# Reading an antibody interface, swap by swap

The starting design is an antibody Fv modelled against an OmpR/PhoB-type domain-containing protein from Flavobacteriia. Its light chain lays hydrophobic loops across the target's helices, while its heavy chain meets a charged patch alongside.

Target: MPKKEFELLSLLSSKPDKVFKREKIMEKVWGEKVIVGDRTIDVHIRKLREKIGDKYFKTIKGVGYKFIIEE

Starting design: VH: EVQLQESGPSLVKPSQTLSLTCSVTGVSITSISWNWIRKFPGNKFEYMGYISDEGNLNYNPSLKSRISFTRDTSKNQFYLKLNSVTTEDTATYYCAIRSVRIWGAGTTVTVSS VL: DVVMTQSPVSLPVSLGDQASISCRSSQSFFLKVLLLLHHWFLQKPGQSPKLLIYKLSERASGVPDRFSGSGSGTDFTFKISRVEAEDLGVYFCFQNFFLPYTFGGGTKLEIK

Co-folded model of the target and the binder:
Amino acid sequence: MPKKEFELLSLLSSKPDKVFKREKIMEKVWGEKVIVGDRTIDVHIRKLREKIGDKYFKTIKGVGYKFIIEE
Amino acid sequence: EVQLQESGPSLVKPSQTLSLTCSVTGVSITSISWNWIRKFPGNKFEYMGYISDEGNLNYNPSLKSRISFTRDTSKNQFYLKLNSVTTEDTATYYCAIRSVRIWGAGTTVTVSS
Amino acid sequence: DVVMTQSPVSLPVSLGDQASISCRSSQSFFLKVLLLLHHWFLQKPGQSPKLLIYKLSERASGVPDRFSGSGSGTDFTFKISRVEAEDLGVYFCFQNFFLPYTFGGGTKLEIK
């Protein structure tokens, strides 16, 4: 698993059911000094969904993402 | 109480399409994800894939585009189609809720000429 | 695919014995929260699988406390402290973390 996918998974799964805002995800995974587009997060979420399952990653429209183990 | 029941043919000829139905009671099929799983003779399980609450599909790559899932929310049913079957597709087929704590009773399908 | 390797394949016991079944994953469950995606089933002849242990170590409803599960990393263990006749059948481990999700090959618990 690529380093950024691992870091993203680790962040989201650290607090299941918590909505992490895109700004927070960028800061925690890519750092405060690195500006990448919002699509960078979406690409990494897509790769995680392909490896683990889309059922674990909910998109909160206009806000960010959360990780869920149980529905 | 959530309950699942598989239905479909018990015998299918090689090269034909296997079609199975999972009927669900006690919960809406759009509220959660649903799995298809099969067990071959000799105690070998294979996870076939899922349909998510949002209708997203996951298929086991071993089934190489032979498989498709659909659902009918008005009937509270979801479906499996498996194309171009061979004798190696002989198995007991199960549907199960996302958490796999609740399984249908299973339906045994024999592929034979 | 993640391979779940169970041992032994067959486990003959006398009633009242302790039984222990191993399940080894070819991929590490490298986060503790991901261990919650490892489960154990029992299937008796002519029946559908019954969930016994889920989320690594939690007993499903109605499962006696003689059943237990544990594990970390790649190594998972299922134990029965005192085997009873109703415990006979085939035990499977299952992971639903890495796609495609996979089962172990099974361990048949049977009377000597």
């Amino acid at each position: 698993m690529p380093k950024k996918e691992f870091e993203l998974l680790s962040l989201l799964s650290s607090k299941p059911d918590k909505v992490f805002k895109r700004e927070k995800i960028m800061e925690k995974v890519w750092g405060e000094k690195v500006i990448v587009g919002d699509r960078t997060i979406d690409v990494h979420i897509r790769k995680l969904r392909e490896k683990i399952g889309d059922k674990y990653f909910k998109t909160i429209k206009g806000v960010g993402y959360k990780f869920i183990i149980e529905e | 109480e959530v309950q699942l029941q598989e239905s479909g043919p018990s015998l299918v000829k090689p090269s034909q399409t296997l079609s199975l139905t999972c009927s669900v009671t006690g919960v809406s099929i759009t509220s959660i994800s649903w799995n298809w799983i099969r067990k071959f003779p000799g105690n070998k399980f294979e996870y076939m894939g899922y349909i998510s609450d949002e209708g997203n599909l996951n298929y086991n790559p071993s089934l190489k585009s032979r498989i498709s899932f659909t659902r009918d929310t008005s009937k509270n049913q979801f479906y499996l189609k498996l194309n171009s079957v061979t004798t190696e597709d002989t198995a007991t087929y199960y549907c199960a809720i996302r958490s796999v704590r609740i399984w249908g009773a299973g339906t045994t399908v024999t592929v034979s000429s | 695919d993640v391979v779940m390797t169970q041992s032994p394949v067959s486990l003959p016991v006398s009633l009242g014995d302790q039984a222990s079944i191993s399940c080894r994953s070819s991929q590490s469950f490298f986060l503790k929260v991901l261990l919650l995606l490892h489960h154990w089933f029992l299937q008796k002849p002519g029946q559908s699988p019954k969930l016994l242990i889920y989320k690594l170590s939690e007993r499903a409803s109605g499962v006696p406390d003689r059943f237990s599960g544990s594990g970390s990393g790649t190594d998972f263990t299922f134990k029965i402290s005192r085997v009873e006749a109703e415990d006979l059948g085939v035990y499977f481990c299952f992971q639903n973390f890495f796609l495609p999700y996979t089962f172990g090959g099974g361990t048949k618990l049977e009377i000597k």

Numbering runs sequentially along each chain, and antibody residues are always marked heavy or light. Light Phe30, Leu31 and Phe97 cover the surface around target Phe6, Leu9 and Ile52. Heavy Tyr50 hydrogen-bonds to target Asp54, and light Tyr101 to the backbone of target Ile52.

All structures and effects on binding here are a prediction model's best guesses, not measurements. Each mutant is built on, and compared with, the best design so far, called the reference.

## 1. Heavy Tyr50→Trp

Q: True or false: this swap strengthens binding.

A: False; predicted binding gets far weaker. The CDR-H2 tyrosine hydrogen-bonds to both the side chain and backbone of target Asp54. Tryptophan is bulkier and lacks the hydroxyl, which may explain the loss, but the mutant cannot be placed reliably.

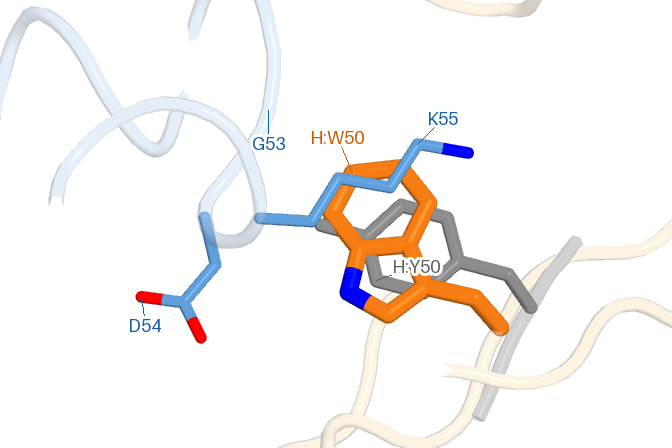
Heavy Tyr50→Trp beside target Gly53, Asp54 and Lys55, with the old side chain gray, the new one orange and target residues blue. Only one of the repeated predictions is pictured each time, with dashes for its possible hydrogen bonds; the text follows the consensus of the predictions, so the two can differ.

## 2. Light Phe97→Val/Tyr101→Trp

Q: What happens to affinity when these swaps enter CDR-L3?

A: Predicted affinity falls. Phenylalanine rests against target Leu9 and Ile52, whereas the short valine only grazes Lys51 and Ile52. Tryptophan lies against target Lys55 and Tyr56 but loses tyrosine's bond to the Ile52 backbone. Either swap could be responsible.

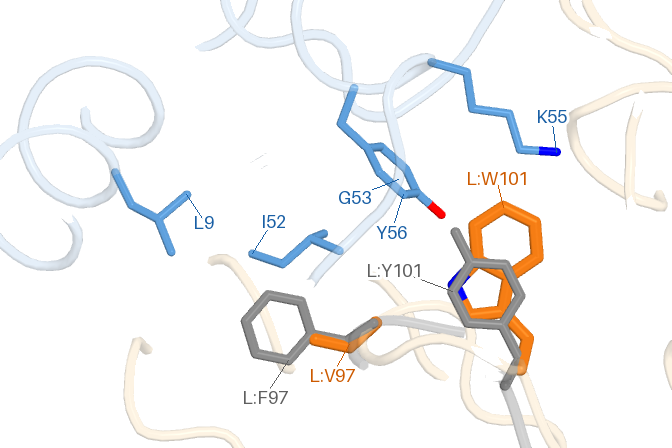
Light Phe97→Val/Tyr101→Trp with target Leu9, Ile52, Lys55 and Tyr56.

## 3. Light Phe97→His/Leu99→Arg

Q: What is the expected effect on binding?

A: The pair is expected to diminish it greatly. In the reference, light Phe97 contacts target Leu9 and Ile52, and light Leu99 lies along target Lys51 to Gly53. The mutant has no dependable pose. Plausibly, polar groups suit this surface poorly, especially a positive charge near a lysine.

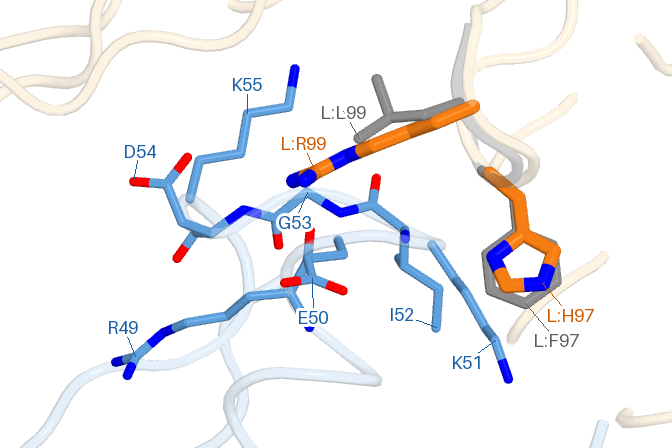
Light Phe97→His/Leu99→Arg laid onto the reference's pose, near target Lys51, Ile52 and Gly53.

## 4. Light Phe30→Arg/Phe98→Tyr

Q: True or false: these swaps tighten binding.

A: True, modelled binding improves, and both swaps enter the reference. Arginine keeps the contact with target Phe6 but gives up Met1 and Leu9, while either ring at light 98 only brushes target Lys51. Elsewhere, heavy Arg98 no longer sits against target Lys55. That may relieve charge repulsion, though the swapped residues' own contacts do not explain the gain.

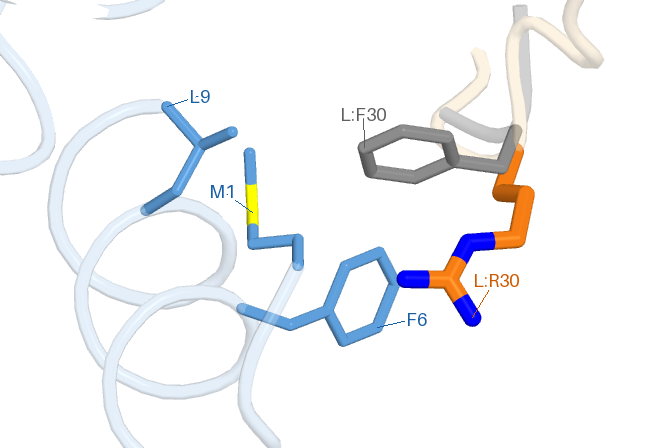
Light Phe30→Arg with target Met1, Phe6 and Leu9.

## 5. Heavy Ser99→Arg/light Val33→Tyr

Q: How does affinity respond to these larger side chains?

A: Computed affinity falls sharply. Where serine hardly reaches the target, arginine meets its Tyr56 and Glu71 and bonds to its Ile69 backbone. Tyrosine trades valine's contact with target Ser13 for Ser14, Pro16 and Ile69. Heavy Arg101 gains a salt bridge to target Glu70, but heavy Asp53 loses its bridge to target Lys58, and light Leu37 and Tyr101 lose packing. The added bulk may unsettle the surrounding fit.

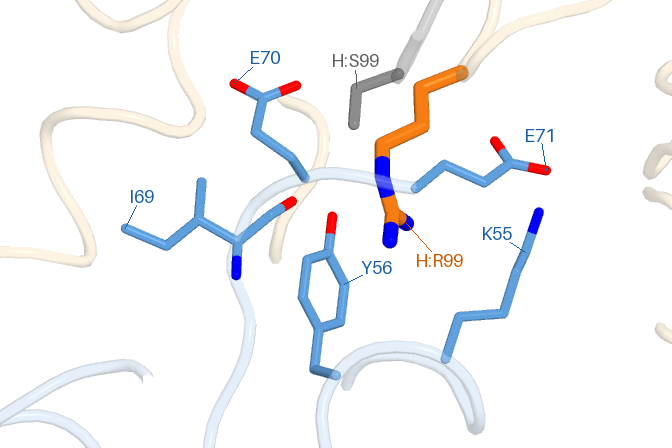
Heavy Ser99→Arg with target Tyr56, Ile69 and Glu71.

## 6. Light Tyr98→Ile/Leu99→Phe

Q: In short, what should this pair do to binding?

A: It is expected to have essentially no effect, so the reference stays. Light 98 remains marginal. At light 99, phenylalanine keeps the backbone-to-backbone hydrogen bond with target Lys51 but loses leucine's packing. New polar contacts, including heavy Asn58 with target Asp54, may compensate.

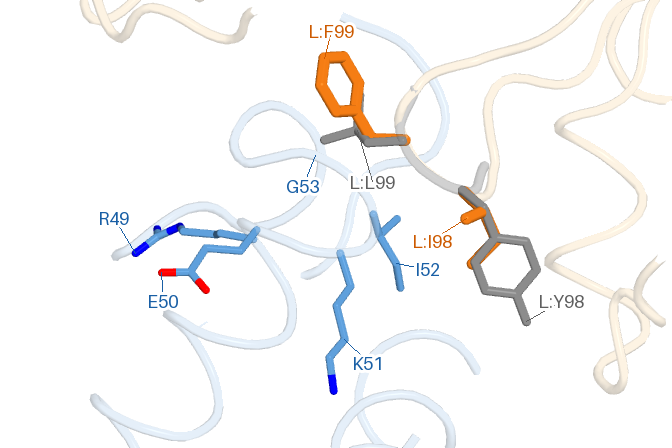
Light Tyr98→Ile/Leu99→Phe along target Arg49 to Gly53.

## 7. Light Tyr101→Gln

Q: True or false: glutamine here strengthens binding.

A: False; predicted binding gets much weaker. Tyrosine bonds to the backbone of target Ile52 and leans on Lys55, while glutamine merely skims that lysine. Contacts gained elsewhere do not make up for it. Glutamine can donate hydrogen bonds too, but apparently lacks the reach and broad ring this site needs.

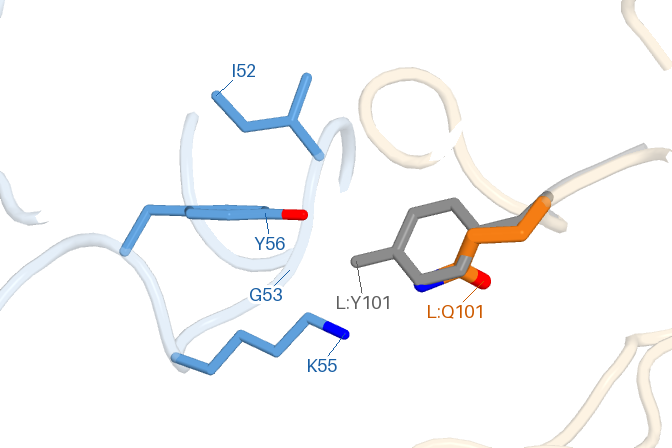
Light Tyr101→Gln with target Ile52, Gly53, Lys55 and Tyr56.

## 8. Light Leu31→Tyr/Phe97→Tyr

Q: What happens to affinity with tyrosine at both positions?

A: Modelled affinity drops. Light Leu31 nestles against target Phe6, Leu9 and Ser10, but its replacement finds no lasting contact. Light Tyr97 keeps target Ile52 and loses Leu9. Hydroxyl-bearing rings may fit this greasy patch poorly, though the swaps cannot be judged separately.

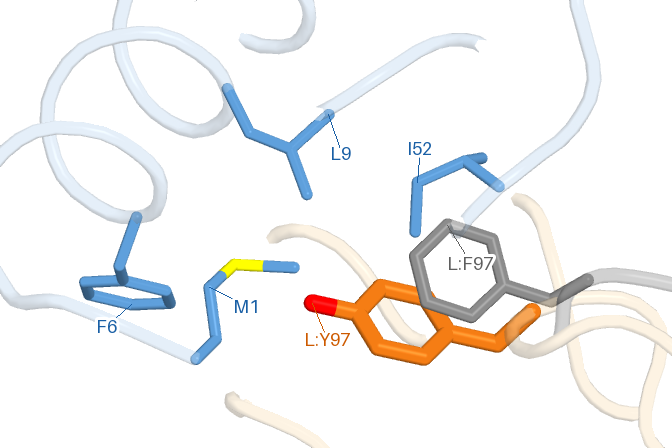
Light Phe97→Tyr with target Phe6, Leu9 and Ile52.

## 9. Light Phe97→Leu

Q: What effect on binding should we expect?

A: The swap is expected to enhance binding, and this mutant becomes the reference. Leucine stays against target Ile52 while letting go of Leu9, and light Leu37 loses target Ile69. Lost contacts do not explain a gain; perhaps the smaller, flexible side chain simply fits more comfortably.

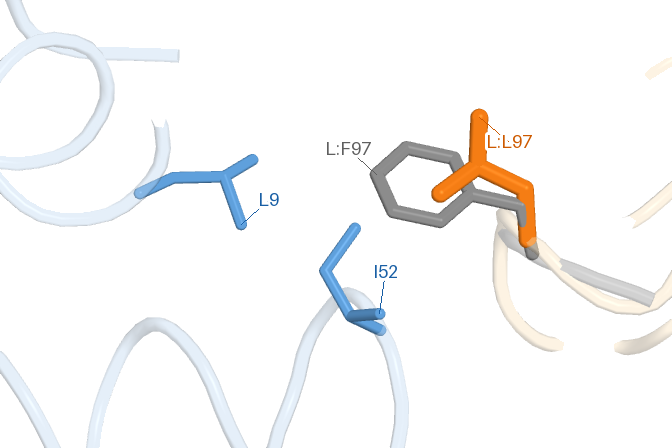
Light Phe97→Leu with target Leu9 and Ile52.

## 10. Heavy Ile32→Leu/light Tyr101→Glu

Q: True or false: this combination improves binding.

A: False; computed binding is far weaker, and the pose becomes uncertain. Heavy Ile32 only grazes target Glu70 in the reference, whereas light Tyr101 engages target Ile52 and Lys55. Given mutant 7, losing the tyrosine is the likelier cause, even though glutamate could in principle pair with the lysine.

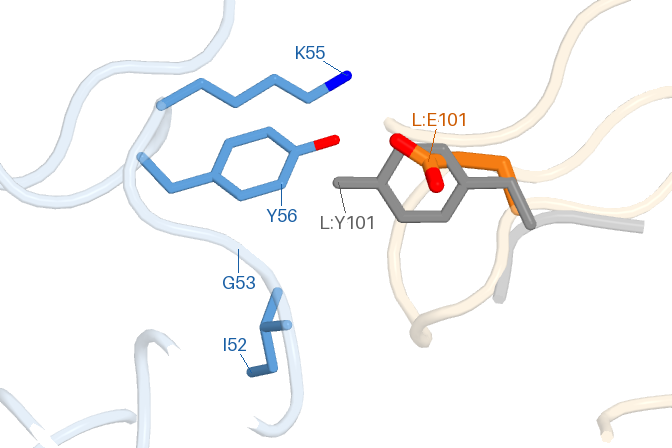
Light Tyr101→Glu with target Ile52, Lys55 and Tyr56.

## 11. Light Leu34→Tyr

Q: Where does affinity go with this CDR-L1 swap?

A: Predicted affinity falls steeply. Both side chains touch target Leu9, so the contacts leave the drop unexplained. One possibility is that the site cannot comfortably house a larger, rigid ring with a polar tip.

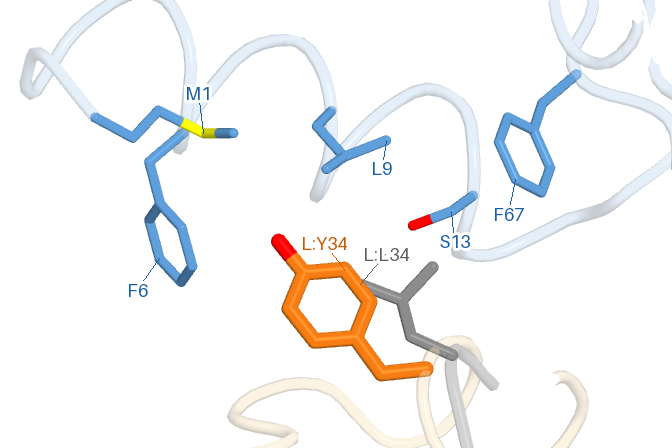
Light Leu34→Tyr with target Phe6, Leu9, Ser13 and Phe67.

## 12. Heavy Asp53→Tyr/light Leu97→Tyr

Q: What is the expected effect of these tyrosines?

A: They are expected to diminish binding. Heavy 53 exchanges its salt bridge to target Lys58 for contact with target Lys55, and heavy Glu54 loses its own bridge to target Lys58. Light 97 still meets target Ile52. Lost charge pairing is a plausible cost, as is replacing the leucine favored in mutant 9.

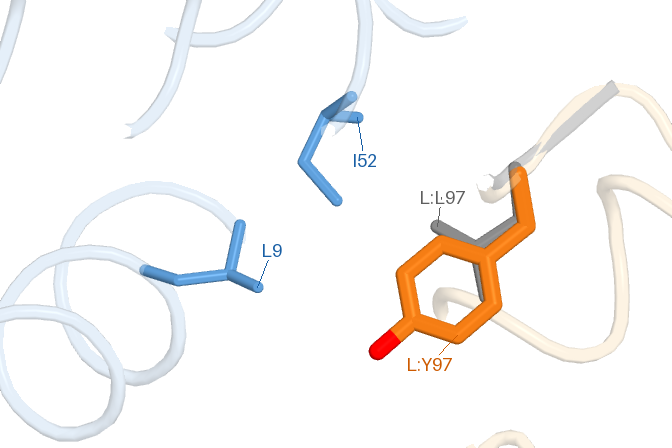
Light Leu97→Tyr with target Leu9 and Ile52.

## 13. Heavy Ser33→Trp

Q: True or false: tryptophan here strengthens binding.

A: False; predicted binding is essentially unchanged, and serine stays. Its hydrogen bonds to target Glu70 give way to ring contacts with target Lys55 and Glu71. Heavy Ser99 gains bonds to target Glu71, while heavy Glu54 and Asn56 lose their links to target Lys58 and Asp54, respectively. The gains and losses seem to cancel.

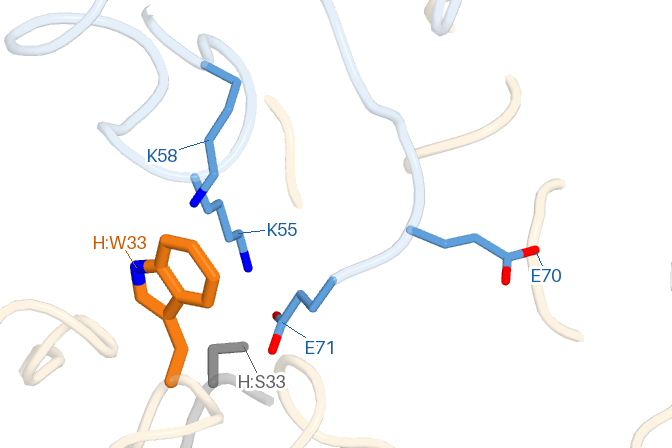
Heavy Ser33→Trp with target Lys55, Lys58, Glu70 and Glu71.

## 14. Heavy Tyr50→Phe/light Tyr101→Phe

Q: What happens to affinity when both tyrosines become phenylalanine?

A: Modelled affinity plunges. The heavy-chain ring still touches target Asp54, and the light-chain ring now meets target Gly53, but their hydrogen bonds to target Asp54 and Ile52 vanish. Only the hydroxyls are removed, which suggests those bonds matter, although each tyrosine's share is unknown.

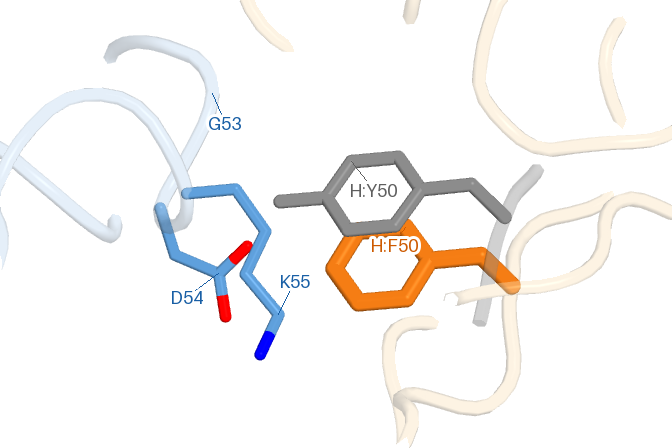
Heavy Tyr50→Phe with target Gly53, Asp54 and Lys55.

## 15. Light Leu97→Phe/Tyr101→Gly

Q: Briefly, how should these swaps affect binding?

A: They are expected to weaken it severely, and no trustworthy pose emerges. Glycine has no side chain to replace tyrosine's hold on target Ile52 and Lys55, and it may loosen the loop. Phenylalanine, beside target Ile52, also reverses the helpful swap of mutant 9.

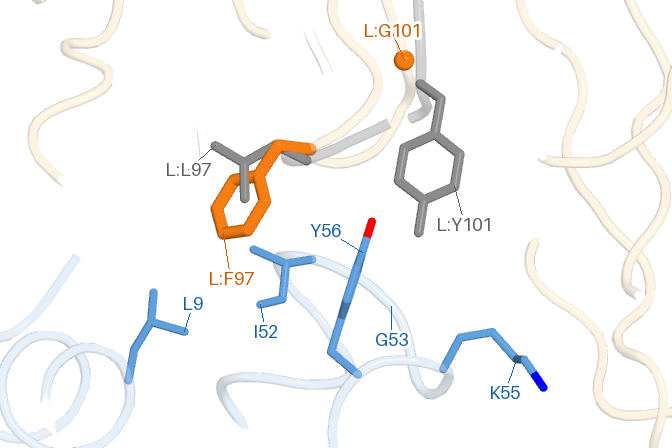
Light Leu97→Phe/Tyr101→Gly with target Leu9, Ile52 and Lys55.

## 16. Light Arg30→Leu/Asn96→Glu

Q: True or false: this pair strengthens binding.

A: True, predicted binding improves, and both swaps are kept. Leucine reaches target Met1 as well as Phe6. Glutamate gives up asparagine's side-chain hydrogen bond to target Tyr56, keeps the backbone one and adds a salt bridge to target Lys55. Light Leu37 also regains target Ile69. Hydrophobic coverage and charge pairing may both contribute.

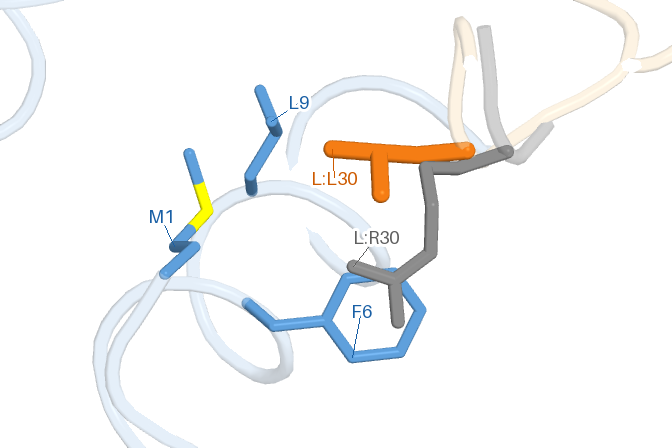
Light Arg30→Leu with target Met1, Phe6 and Leu9.

## What this target wants

Mutant 16 is the best design overall, with a confidently modelled interface and far better predicted binding than the start. Its net changes are light Phe30→Leu/Asn96→Glu/Phe97→Leu/Phe98→Tyr.

Final design: VH: EVQLQESGPSLVKPSQTLSLTCSVTGVSITSISWNWIRKFPGNKFEYMGYISDEGNLNYNPSLKSRISFTRDTSKNQFYLKLNSVTTEDTATYYCAIRSVRIWGAGTTVTVSS VL: DVVMTQSPVSLPVSLGDQASISCRSSQSFLLKVLLLLHHWFLQKPGQSPKLLIYKLSERASGVPDRFSGSGSGTDFTFKISRVEAEDLGVYFCFQELYLPYTFGGGTKLEIK

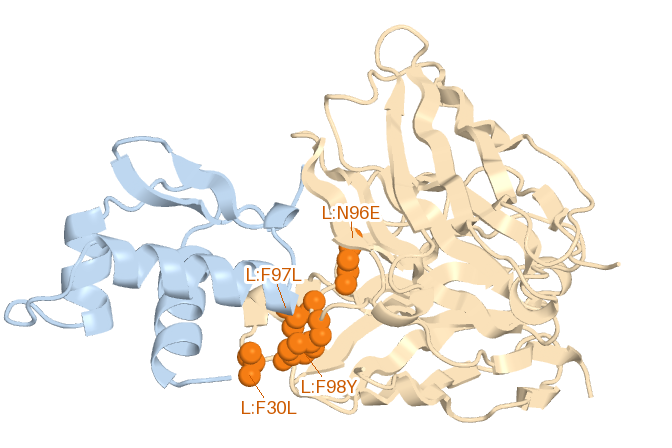
The whole final complex, with the target pale blue, the antibody pale orange and side chains that differ from the start as orange spheres.

The predictions favor tyrosines at heavy 50 and light 101, whose hydroxyls reach target Asp54 and the Ile52 backbone. Every mutant that replaces either fares worse. Over the hydrophobic surface of target Met1, Phe6, Leu9 and Ile52, they favor leucines at light 30, 31, 34 and 97, with single swaps supporting the last two. Acidic residues at heavy 53 and light 96 appear to suit target Lys58 and Lys55, though that evidence comes from paired swaps.

There is some latitude at heavy 33, and for hydrophobic alternatives at light 98 and 99. The predictions discourage putting tyrosine into the light chain's hydrophobic contact patch, and adding bulk that wins new contacts at the expense of the salt bridge between heavy Asp53 and target Lys58.